The binder covers a surface of its target, a LuxR C-terminal-related transcriptional regulator from Klebsiella quasipneumoniae, that is made of a short exposed strand and the helices beside it. The binder is a 63-residue miniprotein with a helix and a three-stranded sheet, and its first strand pairs with the target's strand through backbone hydrogen bonds. All structures and binding outcomes described here come from computer prediction, not from measurement.

Target sequence: PPADKLYIAIPDSYNLTRKETFLISLLMGGMPLCHVASTMQLTIKRVYYYRSRVLSKLAVKNNVELVTKVQGMVLRHYRQETGHEIVSLR

Starting binder: EKENFQIFLMVSEDEFERALEFMEDLKEFRERRGRRVSIDVEEYRLPDGSISYFFFMRVSPRD

Computed backbone of the complex, before any changes:
Amino acid sequence: PPADKLYIAIPDSYNLTRKETFLISLLMGGMPLCHVASTMQLTIKRVYYYRSRVLSKLAVKNNVELVTKVQGMVLRHYRQETGHEIVSLR
Amino acid sequence: EKENFQIFLMVSEDEFERALEFMEDLKEFRERRGRRVSIDVEEYRLPDGSISYFFFMRVSPRD
Repeated sequence: PPADKLYIAIPDSYNLTRKETFLISLLMGGMPLCHVASTMQLTIKRVYYYRSRVLSKLAVKNNVELVTKVQGMVLRHYRQETGHEIVSLR
Repeated sequence: EKENFQIFLMVSEDEFERALEFMEDLKEFRERRGRRVSIDVEEYRLPDGSISYFFFMRVSPRD
């Protein structure tokens, strides 16, 4: 199966900012927070702030719950790549 | 389909052209179905010195 081109589709109602979606992408890749900070050109304190906001907006309590919830959204890319339309979710 | 989505994908430098083609195909597919679609791409340097690209797409109802 194509394992390397999964994308994330999150309903707009969660009110995530672009910076927050970028943070999610880095966290899903397992990036340590110090590397997240340097990549995003933020202080570690600001990274903690954005992560806290993401956890709250997604109504999850920790990184494990965050990853689990977002992984459920990633399967839409796999379906689209195998001929299933992501539109089937509308 | 009534819900707006934020769609995003992060890829390495060697994957950029395939990812761009994919995102543009997806954009065209959604636009044919009457949706407004925008794509933004940002370049990032990772701590190991490599370059990655962050694709961000918004799909919304056409006004």

Each step mutates the best design so far and is compared with it. The first is E3K, and this variant is predicted to engage the target less strongly than the starting binder does. Glu3, in the binder's opening loop, rests against target Pro11, whereas lysine finds no lasting partner. Losing that contact may loosen the end of the binder, and Glu3 stays.

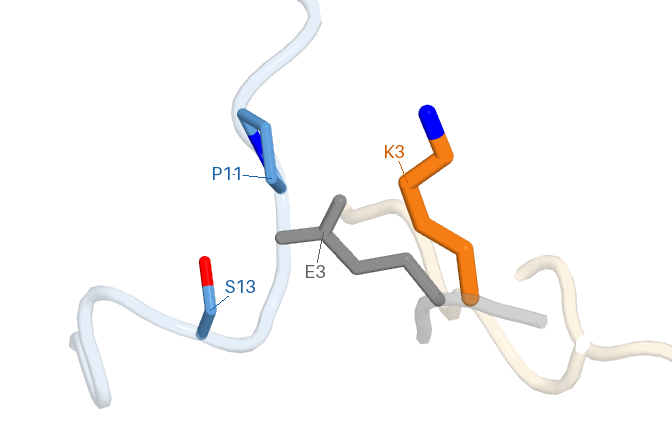
E3K beside target Pro11 and Ser13, with the old side chain in gray, the new one in orange and target residues in blue. Here and below, any dashes link polar atoms that lie close in one sampled model; a bond that most other predictions lack is treated as absent in the text.

The next step combines F29L in the helix with F54L in the third strand. The model suggests that the pair hinders recognition of the target. Binder Phe54 lies across target Thr21, Phe22 and Ser25, but leucine reaches only Phe22. Leu29 merely grazes target Glu81. Reduced coverage at position 54 is a plausible cause, although the two mutations cannot be separated, and neither is kept.

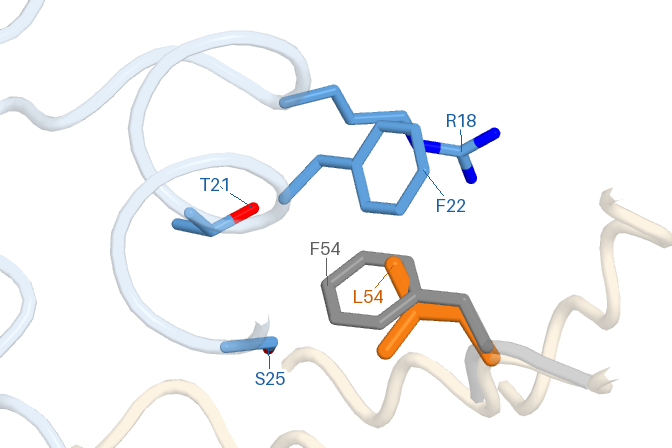
F54L with target Arg18, Thr21, Phe22 and Ser25.

If L9V is applied to the first strand, predicted binding goes up sharply. Leucine touches only target Tyr7, while valine touches both Leu6 and Tyr7. The whole binder shifts, bringing its Phe8 against target Ser25, its Met23 against Tyr7 and its Glu42 against Arg18. Valine is short, branched at the beta carbon and well suited to strands, so it may let the two proteins seat together better. This becomes the best design so far.

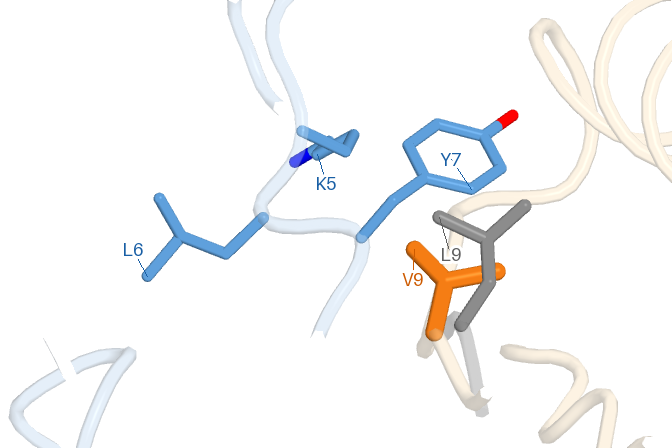
L9V with target Lys5, Leu6 and Tyr7.

From what the model says, N4P, in the loop just before the first strand, likely diminishes binding. Like asparagine, proline sits against target Asp12 and makes a backbone hydrogen bond with it. Further along, binder Phe8 loses touch with target Ser25, but the local contacts offer no clear explanation. The mutation is set aside.

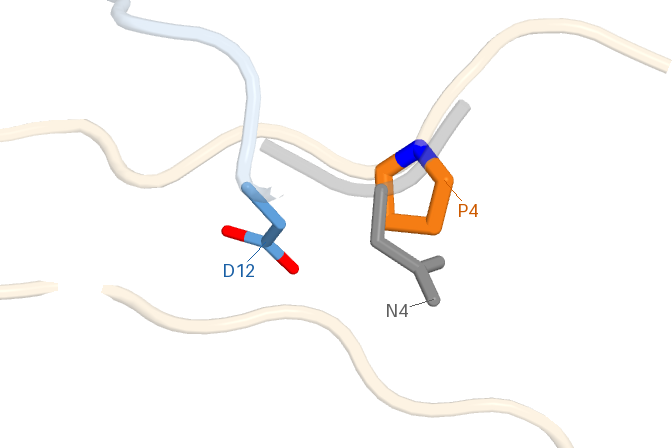
N4P next to target Asp12.

Together, R30N in the helix and R35Y in the second strand make predicted binding essentially no different. Neither position holds a steady contact with the target before or after, which probably explains the tolerance. The L9V design remains the best so far.

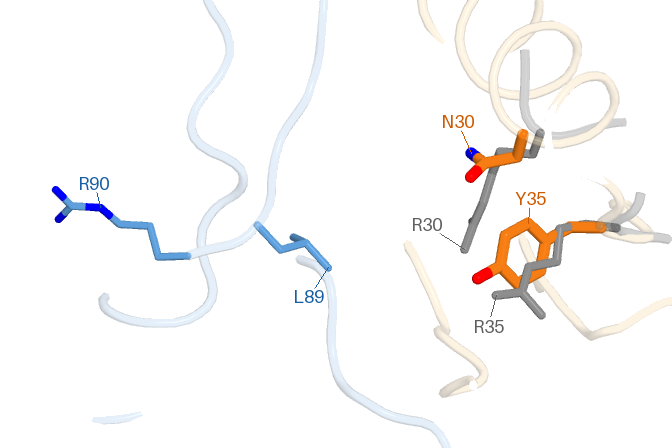
R30N and R35Y, with target Leu89 and Arg90.

The variant carrying I7V and R30N is predicted to engage the target about as strongly as the best design so far. In the first strand, valine keeps isoleucine's contact with target Ala9 despite having one carbon fewer, and position 30 again has no partner. Binder Phe5 comes away from target Ala9, Ile10 and Pro11 at no evident net cost. Neither mutation is adopted.

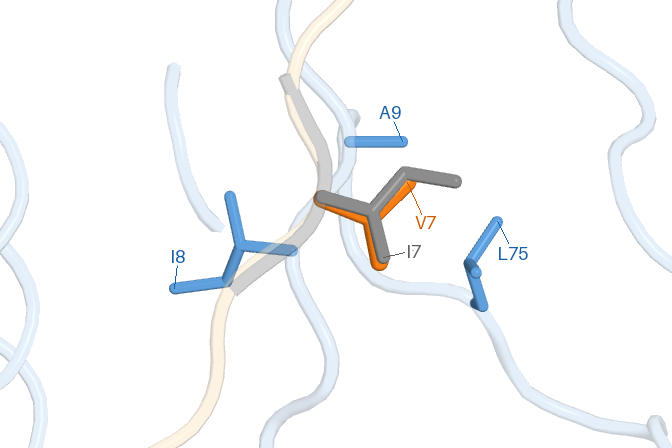
I7V with target Ile8, Ala9 and Leu75.

N4P now returns alongside R58Q in the third strand, and the model suggests that the pair enhances recognition. Binder Arg58 forms a salt bridge with target Asp12 in the starting design, but has no steady contact after L9V. The shorter, neutral glutamine hydrogen-bonds to Asp12, while Pro4 keeps the backbone bond to the same residue. Binder Ile7 also gains a contact with target Leu75. Since N4P alone is unfavorable in this same background, the glutamine appears to make the difference, perhaps because its reach suits Asp12 better. Both mutations are carried forward.

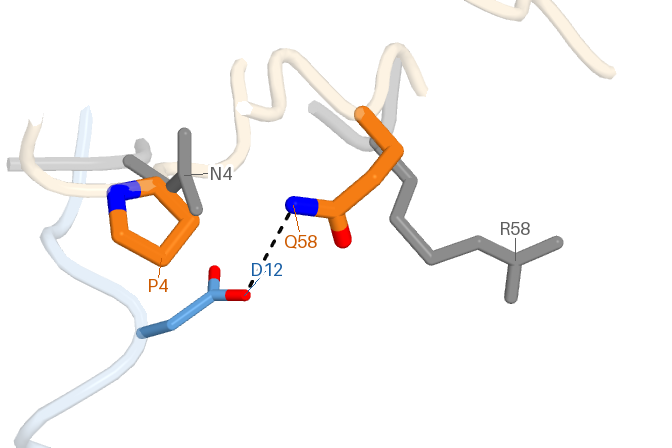
N4P and R58Q around target Asp12.

If P4N and I7V are then applied, predicted binding stays about flat. The restored asparagine meets target Asp12 just as proline does, and valine holds target Ala9 but falls short of Leu75. Neither the proline nor the Leu75 contact therefore seems essential. The best design so far retains Pro4 and Ile7.

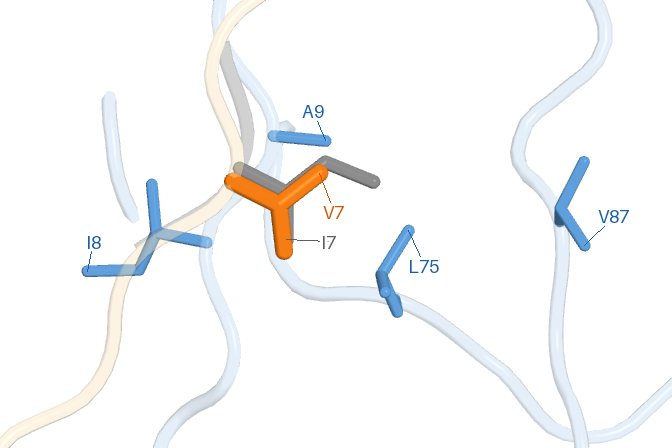
I7V with target Ile8, Ala9, Leu75 and Val87.

According to the model, F8W likely diminishes binding severely. Binder Phe8 is central to the first strand: its backbone pairs with target Ile8, and it nestles among Ile8, Ile10, Thr21, Ile24 and Ser25. Tryptophan touches the same residues, but binder Gln6 loses its hydrogen bond to the backbone of target Leu16. The larger ring system may fit this mostly hydrophobic pocket poorly and strain the neighboring strand. Phenylalanine stays.

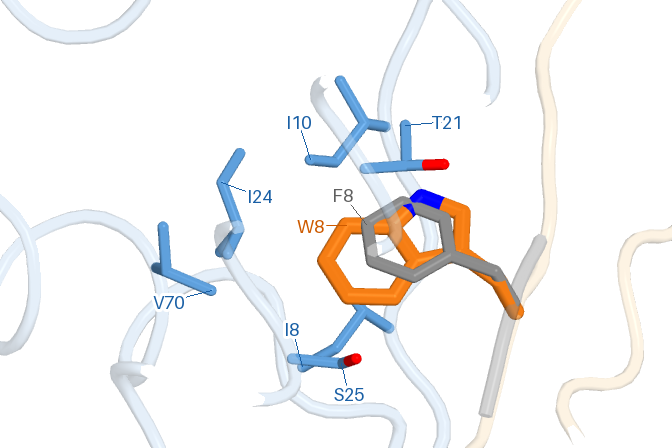
F8W among target Ile8, Ile10, Thr21, Ile24, Ser25 and Val70.

D40S in the second strand, with F56I in the third, makes predicted binding weaker. Binder Asp40 forms a salt bridge with target Arg18, which serine replaces with an uncharged hydrogen bond. Binder Phe56 covers both Arg18 and Thr21, whereas isoleucine touches only Arg18. Either the lost charge pairing or the lost aromatic surface could be responsible, and both mutations are dropped.

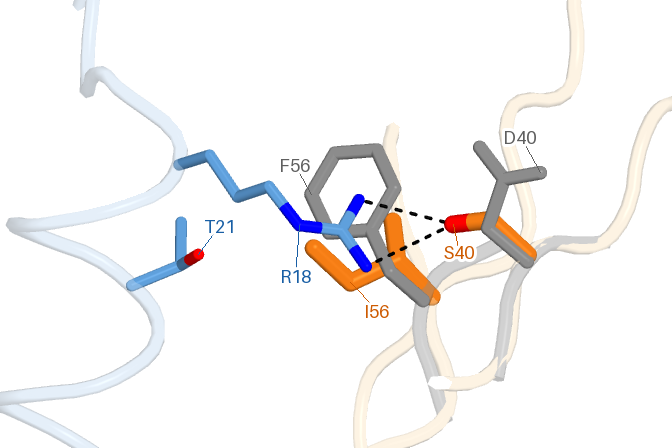
F56I and D40S with target Arg18 and Thr21.

The variant with M10F and Y44H is predicted to engage the target more strongly than the best design so far. In the first strand, phenylalanine takes over methionine's contacts with target Phe22 and Leu26. In the second, histidine replaces tyrosine against the same Phe22, and nearby binder Leu46 now reaches target Thr39. A rigid ring at position 10 may suit this hydrophobic patch better than flexible methionine, but the smaller ring at 44 could matter as much. The pair is carried forward together.

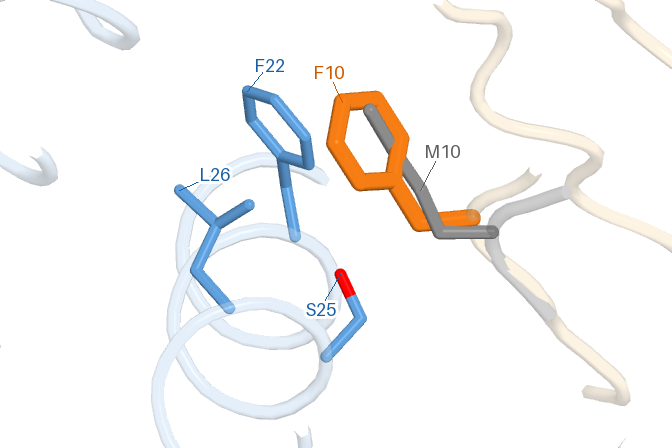
M10F with target Phe22, Ser25 and Leu26.

The model suggests that L26V with F56Y has little effect on recognition. Binder Leu26, in the helix, only brushes target Leu75, and valine gives up that contact. Tyr56 covers target Arg18 and Thr21 as phenylalanine does, so there seems to be room for a hydroxyl group here. The best design so far is unchanged.

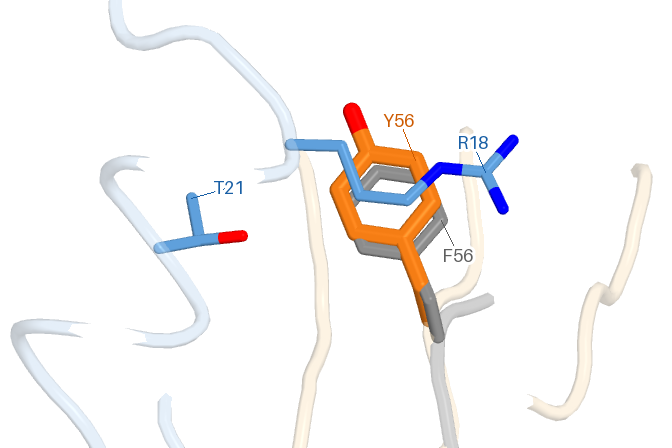
F56Y against target Arg18 and Thr21.

If V11K is applied at the end of the first strand, predicted binding goes down steeply. Valine lies against target Lys5, but the new lysine touches Tyr7 instead, and binder Glu15 loses both its packing and its salt bridge with Lys5. A positive charge placed so near the target's lysine may repel it and break up this corner of the interface. Valine is retained.

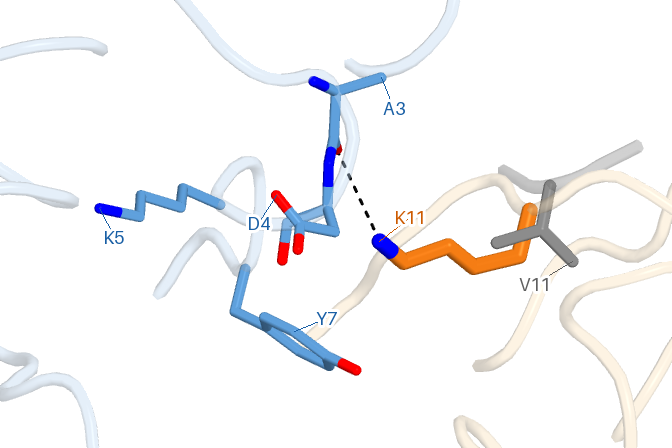
V11K with target Ala3, Asp4, Lys5 and Tyr7.

From what the model says, F29E with R45E likely leaves binding much as it is. Binder Phe29 rests on His84 and Glu85 in a target loop, and glutamate abandons both. Position 45, in the second strand, only skims target Thr39 with either charge. These outlying contacts appear to contribute little, and the pair is not adopted.

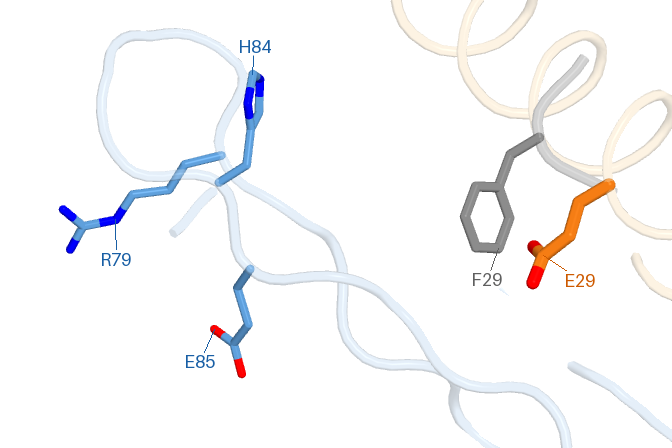
F29E with target Arg79, His84 and Glu85.

L26N, in the helix, makes no appreciable difference to predicted binding. Asparagine brushes target Leu75, as leucine does, and also Glu85. The salt bridge from binder Glu15 to target Lys5 disappears too, which suggests that its loss alone does not account for the effect of V11K. Leucine stays.

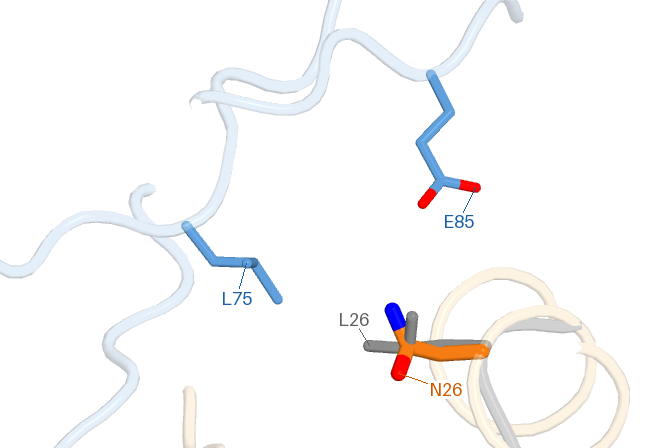
L26N with target Leu75 and Glu85, the old binder laid onto the new pose.

The R18V variant is predicted to engage the target about as strongly as the best design so far. The binder's own Arg18, in the helix, makes only a glancing contact with target Pro2, and valine makes none that persists. There is apparently little to lose here, and the mutation is not kept.

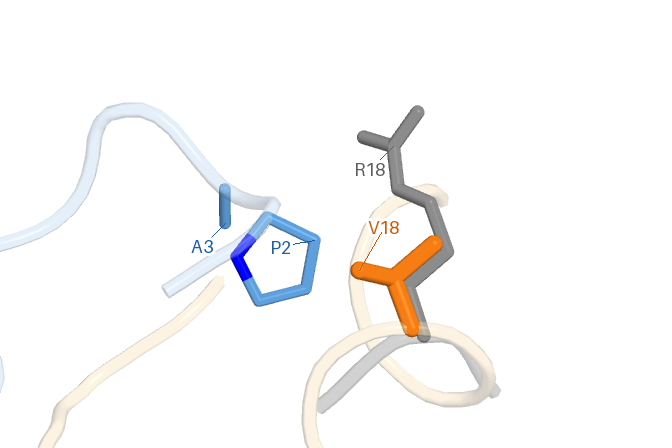
R18V with target Pro2 and Ala3.

The model suggests that F8Y with E15W greatly hinders recognition. Tyr8 keeps the backbone pairing and touches target Ile8 and Thr21, but loses Ile10, Ile24 and Ser25. In the helix, Trp15 lies against target Asp4 and gives up glutamate's salt bridge with Lys5. The binder shifts, and its Val9 leaves target Tyr7. As with F8W, the pocket may resist anything larger or more polar than phenylalanine, though E15W could share the blame. Both are discarded.

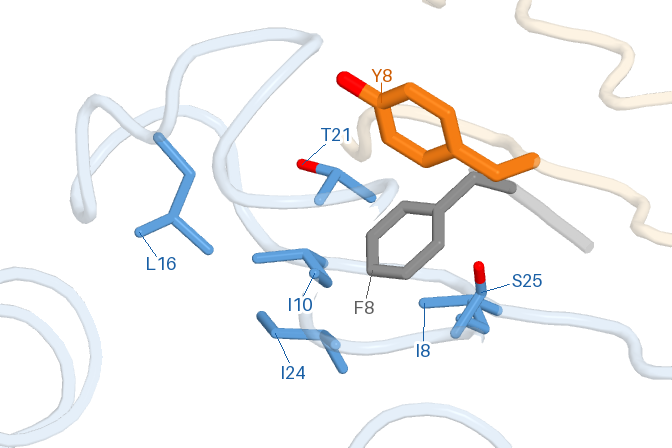
F8Y among target Ile8, Ile10, Leu16, Thr21, Ile24 and Ser25.

If I7V and F29E are applied together, predicted binding stays roughly level. Val7 again holds target Ala9 without reaching Leu75, and Glu29 again leaves target His84 and Glu85. Binder Phe22 picks up a contact with Leu75, which may partly compensate. Neither mutation is carried forward.

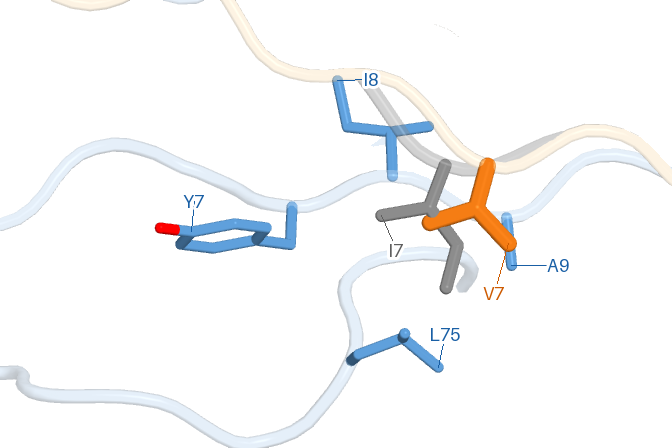
I7V with target Tyr7, Ile8, Ala9 and Leu75.

The best design overall thus carries N4P, L9V, M10F, Y44H and R58Q. Its predicted binding is far stronger than that of the starting binder, and its interface is modelled with confidence.

Final binder: EKEPFQIFVFVSEDEFERALEFMEDLKEFRERRGRRVSIDVEEHRLPDGSISYFFFMQVSPRD

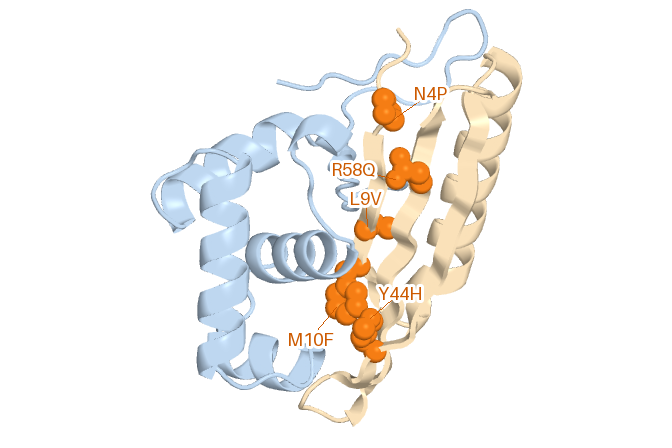
The final complex, with the target in pale blue, the binder in pale orange and side chains that differ from the start as orange spheres.

For this target, the predictions favor a binder whose first strand pairs with target Ile8 and Ile10 and carries closely fitting hydrophobic side chains. These are phenylalanine at 8 for the pocket between the target's strand and helix, valine at 9 against Tyr7, and valine at 11 against Lys5. On the neighboring strands, they favor aromatic rings at 54 and 56 over target Thr21 and its neighbors, and an acid at 40 facing Arg18, although the evidence for these comes from paired mutations. Binder Phe10 and His44 are favored as a pair around target Phe22, as are glutamine at 58 for Asp12 and glutamate at 3 beside Pro11. Binder positions 18, 26, 29, 30, 35 and 45 tolerate the substitutions tried, and position 7 accepts isoleucine or valine. The changes to avoid, by these predictions, are lysine at 3 or 11, a larger ring at 8, and probably the replacement of the rings at 54 and 56 with smaller aliphatic side chains.